# Fitting a nanobody to a helix-turn-helix regulator

Charged and polar side chains are comfortable in water, and a binder that covers them has to replace the hydrogen bonds it takes away. That is the problem posed by this site on a helix-turn-helix transcriptional regulator from an unclassified Pseudoclavibacter. The surface is mostly helical, with arginines, glutamines and a glutamate scattered among small hydrophobic patches.

The target, possibly one domain of the full protein: MGRPLKTMGMLGGRVATLREQRGLTQHQLAAKAHVSRSWLAQLELGKPAANVRLVMAVLDALDAHLEVNDD

The starting nanobody: QVQLVESGGGLVQAGGSLRLSCAASGATSDLNAITWFRQAPGKEREFVAAVEFLDGFLTYLPSVKGRFTISRDNAKNTVYLQMSSLKPEDTAVYYCGGRSRYDYDGDDGPFYWGQGTQVTVSS

A model of the two together, with the target as the first chain:
């Protein structure tokens, strides 16, 4: 089971860790997800306002996805 | 700015154990995570394990999961990699890297590197 991502800080940190695990630079991931490097850097730092469509594109580029659990 | 210093490497026989340390100094509140990487001669640098500081989440390379444990001592600004059941294929220079909260336009983003520590596992 995955750990709940309850804050943008948690999500951003997880994106950065997954990127590192796959050996990607921010420029490489941003290009793959069709976002700017600057936007990706903001996401990884956990900035509070992020377009969910773009977040999903980044996760998809990392071969990851979001799940909603109703515990 | 942050300085990272690895220690604890050495020669060990297969099946043995070592504990690596990554000691952080300077502006350590700038760090969001510590990641261990390794690089064997003639190979690309490889992710080994990471700890995210916000929530303590741990990530491992599948081939080391169950043998290596990453942990953090906040009071000492130190991250450890406890390596057990070592194999000759674990031979590499091990580096710790620190992920920074500063945005920097570069290949890895804002990242601090240690100098590396050699781990050699003999059969």
């Amino acid at each position: 089971m995955g750990r709940p991502l309850k804050t943008m800080g948690m999500l951003g940190g997880r994106v950065a860790t997954l990127r590192e695990q796959r050996g990607l630079t921010q420029h490489q991931l941003a290009a793959k997800a069709h976002v700017s490097r600057s936007w990706l850097a903001q996401l990884e730092l956990g900035k509070p306002a992020a377009n969910v469509r773009l977040v999903m594109a980044v996760l998809d580029a990392l071969d990851a996805h979001l799940e909603v659990n109703d515990d | 700015q942050v300085q990272l210093v690895e220690s604890g490497g050495g020669l060990v026989q297969a099946g043995g154990s070592l504990r690596l340390s990554c000691a952080a100094s300077g502006a350590t509140s700038d760090l969001n995570a510590i990641t261990w990487f390794r690089q064997a001669p003639g190979k690309e640098r490889e992710f080994v394990a990471a700890v995210e500081f916000l929530d303590g989440f741990l990530t491992y390379l599948p081939s080391v999961k169950g043998r290596f444990t990453i942990s953090r001592d906040n009071a000492k600004n130190t991250v450890y990699l406890q390596m057990s059941s070592l194999k000759p294929e674990d031979t590499a220079v091990y580096y710790c890297g620190g992920r920074s909260r500063y945005d920097y336009d570069g290949d890895d983003g804002p990242f601090y590197w240690g100098q590396g520590t050699q781990v050699t596992v003999s059969s």

Residues are numbered sequentially along each chain, without an antibody numbering scheme. All structures and effects on binding here are computed, and none is measured. Each mutant is made from the best design so far and compared with it.

1. E52D, in CDR2, is predicted to destabilize the complex greatly. The binder's Glu52 packs against the target's Gly13, Arg14 and Thr17. Aspartate keeps the salt bridge to Arg14 and the hydrogen bond to Thr17, but loses the packing and a hydrogen bond to the Arg14 backbone. The charge is unchanged, so reach probably matters here.

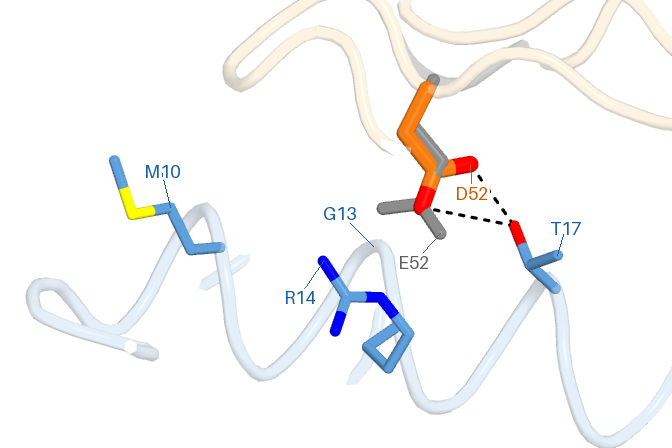
E52D beside the target's Gly13, Arg14 and Thr17, with the old side chain gray, the new one orange and target residues blue. Throughout, dashed lines are the polar contacts of just the one model drawn; the text goes by what most predictions agree on, which may be fewer bonds.

2. N32D and T35V in CDR1, with E52S in CDR2, are predicted to destabilize the complex severely. Valine cannot make Thr35's hydrogen bond to the target's Glu20, and serine lacks Glu52's charge and length. Asn32 only grazes the target's Leu45. The mutant has no reliable pose, so these explanations remain guesses.

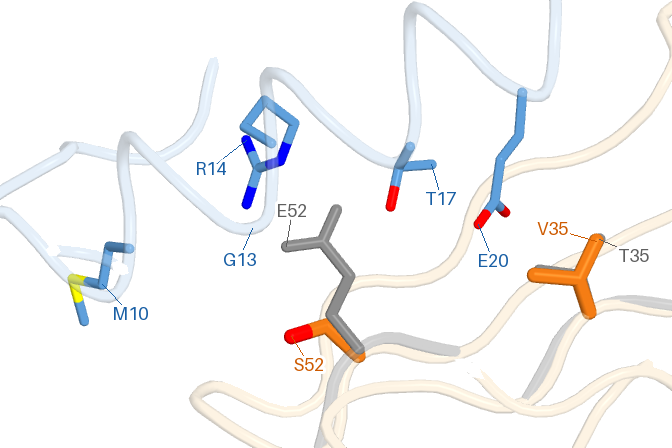
E52S and T35V laid onto the earlier pose, near the target's Arg14, Thr17 and Glu20.

3. Combining A50L in CDR2 with R101F and D107Y in CDR3 gives a large predicted destabilization. The original residues only brush the target: Ala50 at Thr17, Arg101 at Leu45, and Asp107 at Thr25 and Gln26. Added bulk or lost charge could be responsible, but no dependable pose emerges to tell them apart.

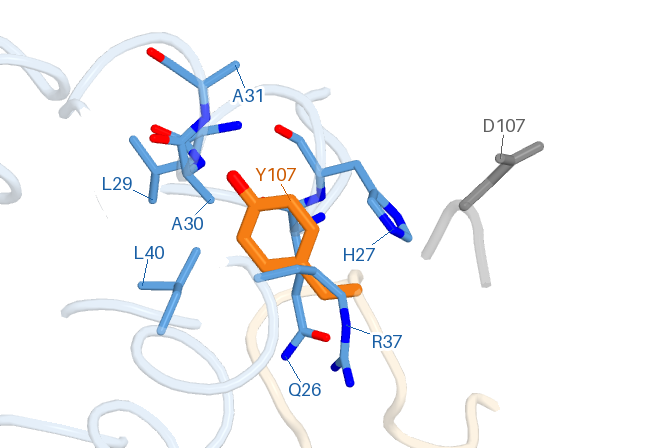
D107Y laid onto the earlier pose, near the target's Gln26, His27 and Arg37.

4. E52Y, G56Y and F57Y, all in CDR2, are predicted to destabilize the complex strongly. Glu52 and Phe57 both lie against the target's Arg14, with Gly56 just touching Arg3. The tyrosines remove a salt-bridging acid and may crowd the loop, though the mutant's placement is too uncertain to show it.

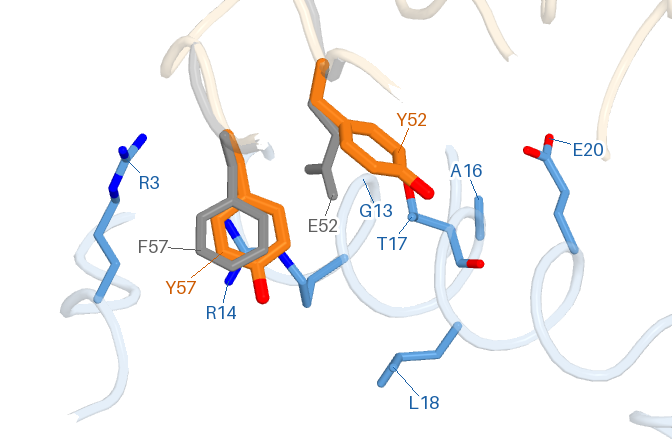
E52Y and F57Y laid onto the earlier pose, near the target's Arg3, Arg14 and Thr17.

5. P110L, in CDR3, is predicted to stabilize the complex and is carried forward. Neither proline nor leucine makes steady contact with the target at this stage, so the contacts do not explain the gain. Removing proline's backbone constraint may let the loop settle differently.

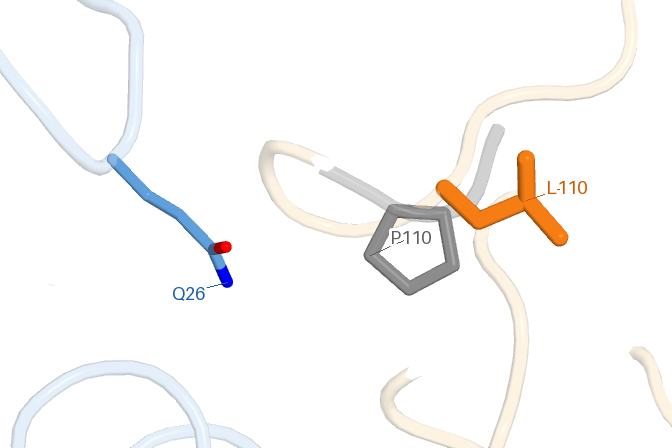
P110L, with the target's Gln26 nearby.

6. Y104S, also in CDR3, is predicted to stabilize the complex and joins the best design so far. Tyr104 has no steady target contact, whereas Ser104 hydrogen-bonds through its backbone to the target's Arg37. The binder's Asp108 gains a hydrogen bond to the backbone of the target's Gln26, while Asp103 and Phe111 lose packing on the target's Ala41 and Glu20, respectively. This suggests a repositioned loop.

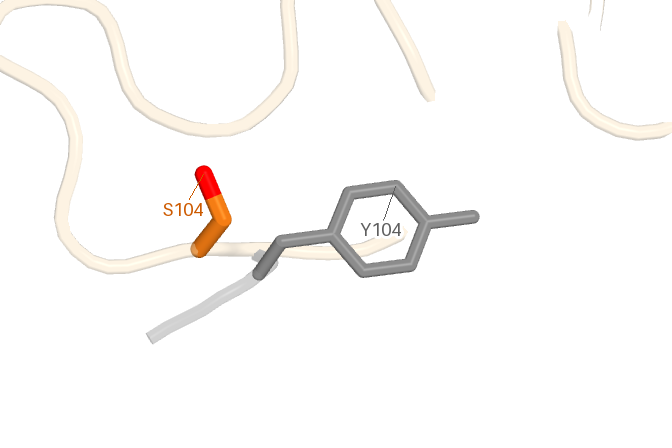
Y104S, with no target residue close enough to draw.

7. T35N in CDR1, with L54I and F57Q in CDR2, is predicted to destabilize the complex. Asn35 still hydrogen-bonds to the target's Glu20, and Ile54 still covers Gly9 and Met10. Gln57 stays against the target's Arg14 but trades packing on Arg3 for a hydrogen bond to its backbone. Losing the aromatic ring is a plausible cost, although the edits are not separated.

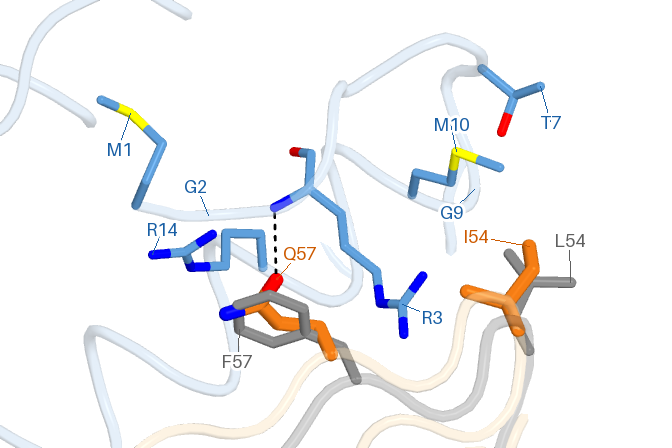
F57Q and L54I near the target's Arg3, Gly9, Met10 and Arg14.

8. The CDR3 edit D108S is predicted to destabilize the complex. Asp108 forms a salt bridge with the target's Arg19, rests on Thr25 and hydrogen-bonds to the Gln26 backbone. Serine keeps none of this, and the binder's Gly109 also lets go of Gln26. The aspartate appears to secure this stretch of loop.

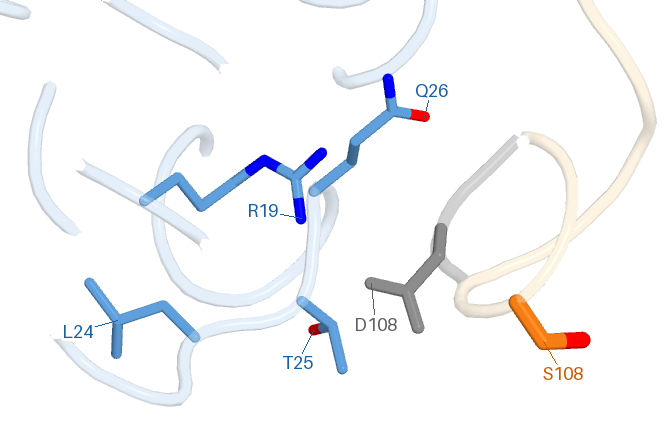
D108S beside the target's Arg19, Thr25 and Gln26.

9. G106T, in CDR3, leaves predicted stability about the same and is not kept. Gly106 skims the target's Gln26 and Arg37, while Thr106 makes a backbone hydrogen bond to Arg37. An exposed hydrogen bond competes with water, which may be why it adds so little.

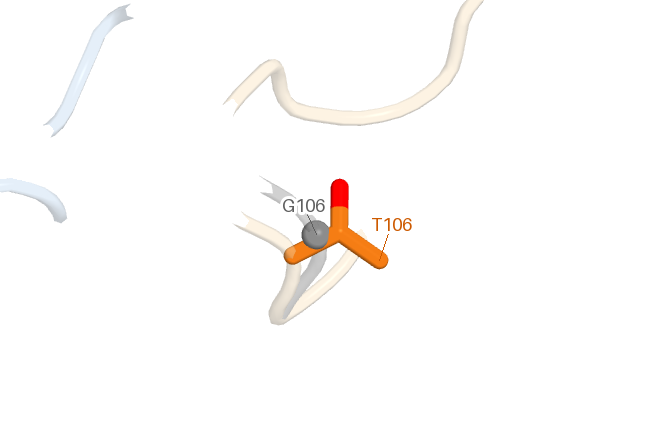
G106T, with no target residue within drawing range.

10. D55Y and G56S in CDR2, with R101F in CDR3, are predicted to destabilize the complex greatly. Tyr55 keeps the contacts with the target's Met10 and, through its backbone, Arg3, and adds a hydrogen bond to Thr7. However, Asp55's salt bridges to Arg3 and Arg14 disappear, as does the packing of the binder's Leu54 on Met10. Positions 56 and 101 remain marginal, making the lost acid a likely contributor.

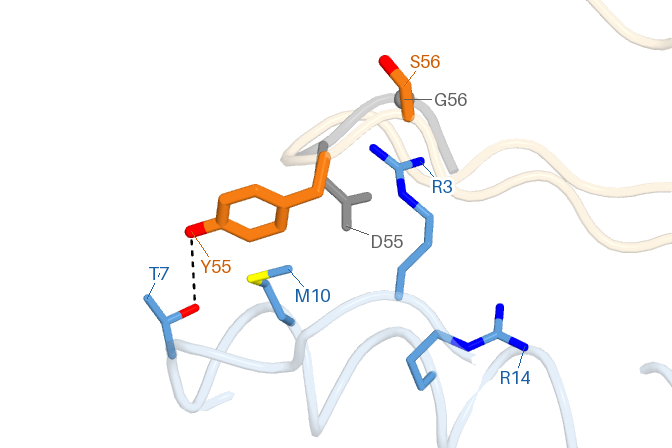
D55Y and G56S near the target's Arg3, Thr7, Met10 and Arg14.

11. D55M alone is predicted to destabilize the complex. Methionine retains the backbone hydrogen bond to the target's Arg3 and the packing on Met10, but cannot form salt bridges. The binder's Phe57 and Thr59 pick up contacts, evidently without making up the loss. This supports a role for negative charge beside the target's Arg3 and Arg14.

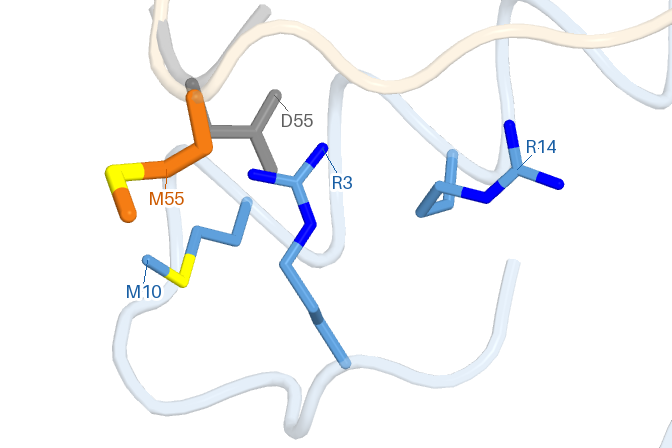
D55M among the target's Arg3, Met10 and Arg14.

12. F57E in CDR2, with R99H and D105Y in CDR3, brings a severe predicted destabilization. Arg99 lies on the target's Ala16, hydrogen-bonds to Thr17 and the Gly13 backbone, and pairs with Glu20. Histidine, shorter and mostly neutral, is unlikely to do all that. The binder also gives up the Phe57 ring and an acid near the target's Arg37, and without a trustworthy pose the cause stays open.

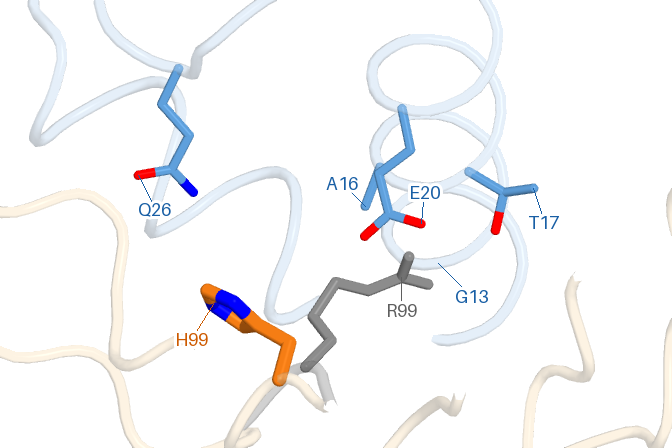
R99H laid onto the earlier pose, near the target's Gly13, Ala16, Thr17 and Glu20.

13. F53L in CDR2, with S104Y and G106T in CDR3, is predicted to destabilize the complex. Position 53 has no steady contact either way, and position 106 stays peripheral. Restoring Tyr104 removes the backbone hydrogen bond to the target's Arg37, while the binder's Asp103 and Asp108 lose their salt bridges to Arg37 and Arg19. That fits a reversal of mutant 6, though the other edits may contribute.

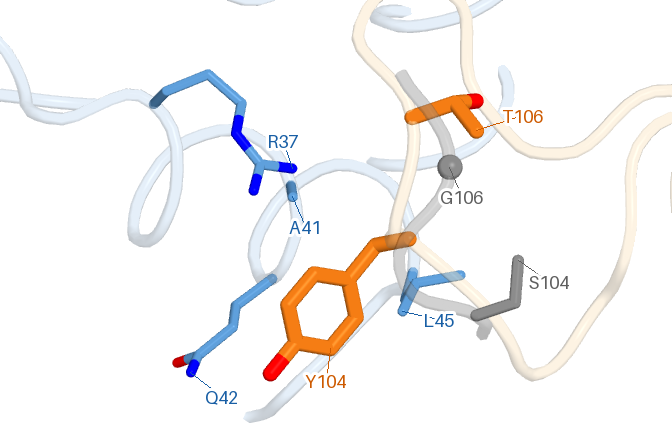
S104Y and G106T near the target's Arg37, Ala41 and Leu45, with the old binder laid onto the new pose.

14. F111R, in CDR3, makes little difference to predicted stability and is dropped. Phe111 only grazes the target's Glu20, and arginine finds no steady partner despite the opposite charges. The binder's Asp108 loses its salt bridge to the target's Arg19, hinting that this bridge alone does not explain mutant 8.

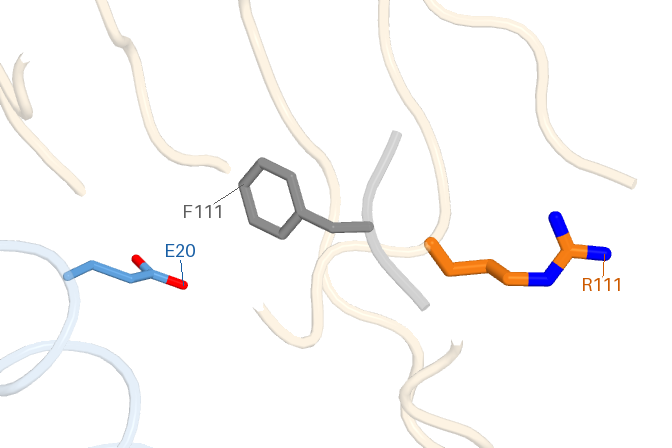
F111R near the target's Glu20.

15. With D105E, in CDR3, predicted stability is essentially unchanged, so the edit is set aside. Asp105 hardly reaches the target's Arg37, and the longer glutamate forms a salt bridge with it. The cost of desolvating and ordering these flexible side chains may cancel the attraction.

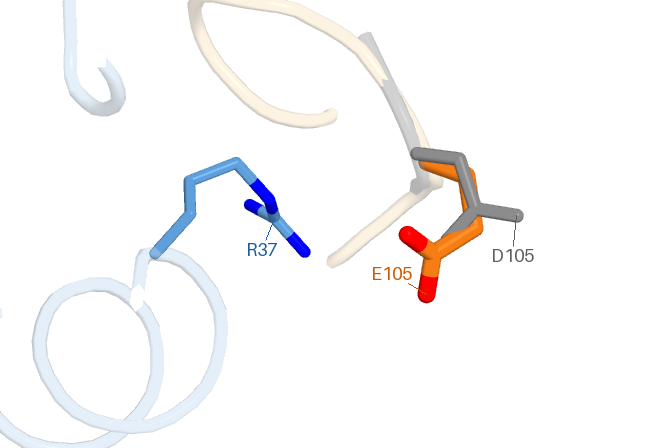
D105E beside the target's Arg37.

16. F57L, in CDR2, is predicted to destabilize the complex. Leucine still packs against the target's Arg3 and Arg14, but the binder's Asp55 loses its salt bridge to Arg14. A flat aromatic ring suits arginine's planar, charged end and may hold it in position better than a branched side chain does.

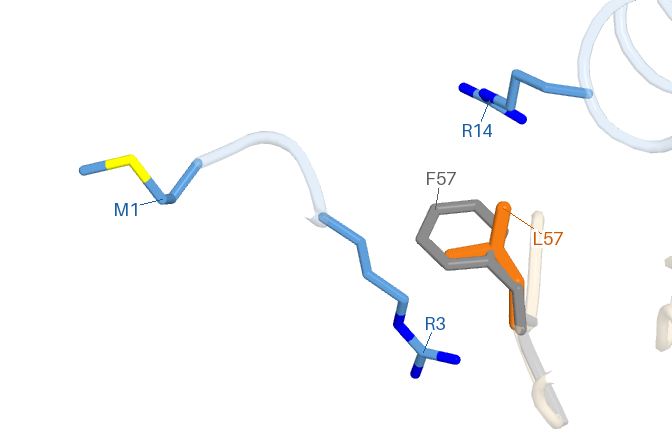
F57L against the target's Arg3 and Arg14.

17. N32S, in CDR1, is predicted to be roughly neutral and is not retained. Asn32 has only a glancing contact with the target's Leu45, and serine has no steady one. There seems to be little to lose here.

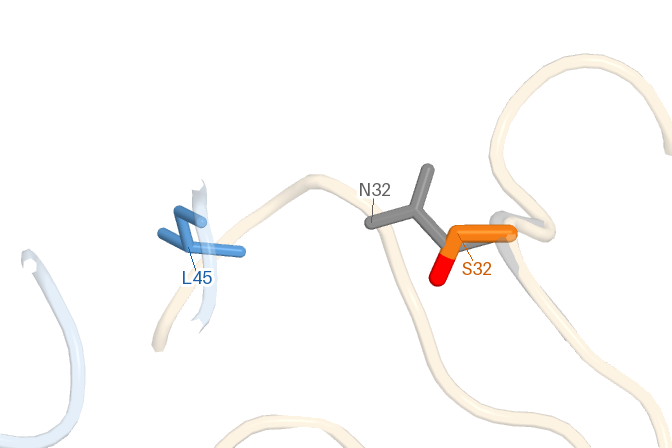
N32S near the target's Leu45.

18. T35S in CDR1, with D103Y and D105G in CDR3, is predicted to stabilize the complex, and all are carried forward. Ser35 preserves the hydrogen bond to the target's Glu20. Tyr103 gives up the salt bridge to Arg37 and just brushes Leu45, while position 105 stays marginal. Elsewhere, the binder's Asp107 gains a hydrogen bond to the target's Thr25, and its Thr59 and Tyr60 engage Gln21. Some packing on the target's Met10, Gly13 and Thr17 is lost. The binder may be seated better overall, but no single edit can take the credit.

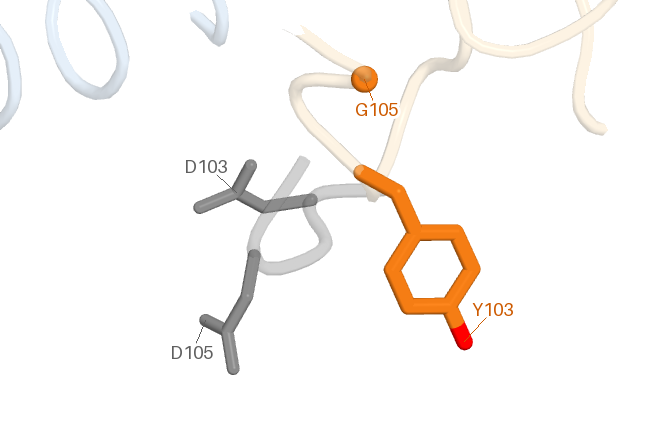
D103Y and D105G, with the old binder laid onto the new pose and no target residue close enough to draw.

19. S104F, in CDR3, has little predicted effect on stability and is not adopted. Ser104 now touches the target only lightly, while phenylalanine packs against its Ala41, Gln42 and Leu45. A ring evidently fits in this version of the loop, so mutant 6 probably does not reflect a general need for a small residue.

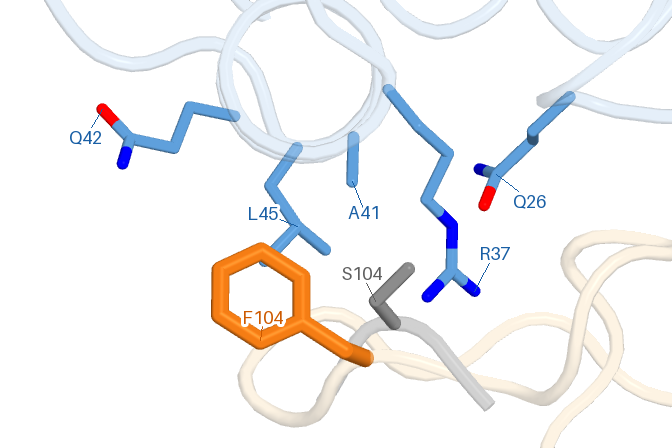
S104F beside the target's Ala41, Gln42 and Leu45.

The best design overall is mutant 18, carrying T35S, D103Y, Y104S, D105G and P110L. Its complex is confidently modelled and predicted to be far more stable than the starting one.

Its sequence: QVQLVESGGGLVQAGGSLRLSCAASGATSDLNAISWFRQAPGKEREFVAAVEFLDGFLTYLPSVKGRFTISRDNAKNTVYLQMSSLKPEDTAVYYCGGRSRYYSGGDDGLFYWGQGTQVTVSS

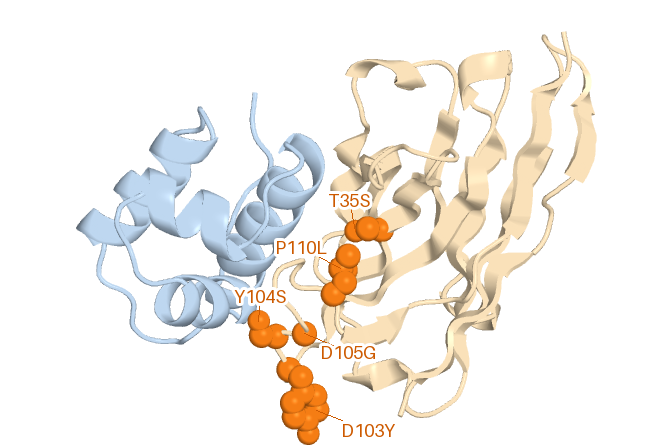
The final complex, with the target pale blue, the binder pale orange and the side chains that differ from the start as orange spheres.

## What this target wants

The predictions favor a CDR2 that surrounds the target's Arg14. That means a glutamate at binder position 52, long enough to pack along the helix, an aspartate at 55 and an aromatic ring at 57. Beside them, the binder's Leu54 covers the target's Gly9 and Met10.

The target's Glu20 is met by the binder's Arg99 and a small hydrogen-bonding residue at 35, with Phe37, Phe47 and, in the final model, Leu110 packed around it. These assignments rest mainly on modelled contacts, since only position 110 is edited alone.

In CDR3, the predictions favor keeping the aspartate at 108. The final model also has the binder's Asp107 hydrogen-bonded along the target's Thr25 to His27 and paired with Arg37. Positions 103 to 106 seem more adaptable, and an added salt bridge, hydrogen bond or patch of packing there does not by itself improve predicted stability.

The edits to avoid, by these predictions, are shortening Glu52, replacing Asp55 or Asp108 with neutral residues, and removing the ring from Phe57.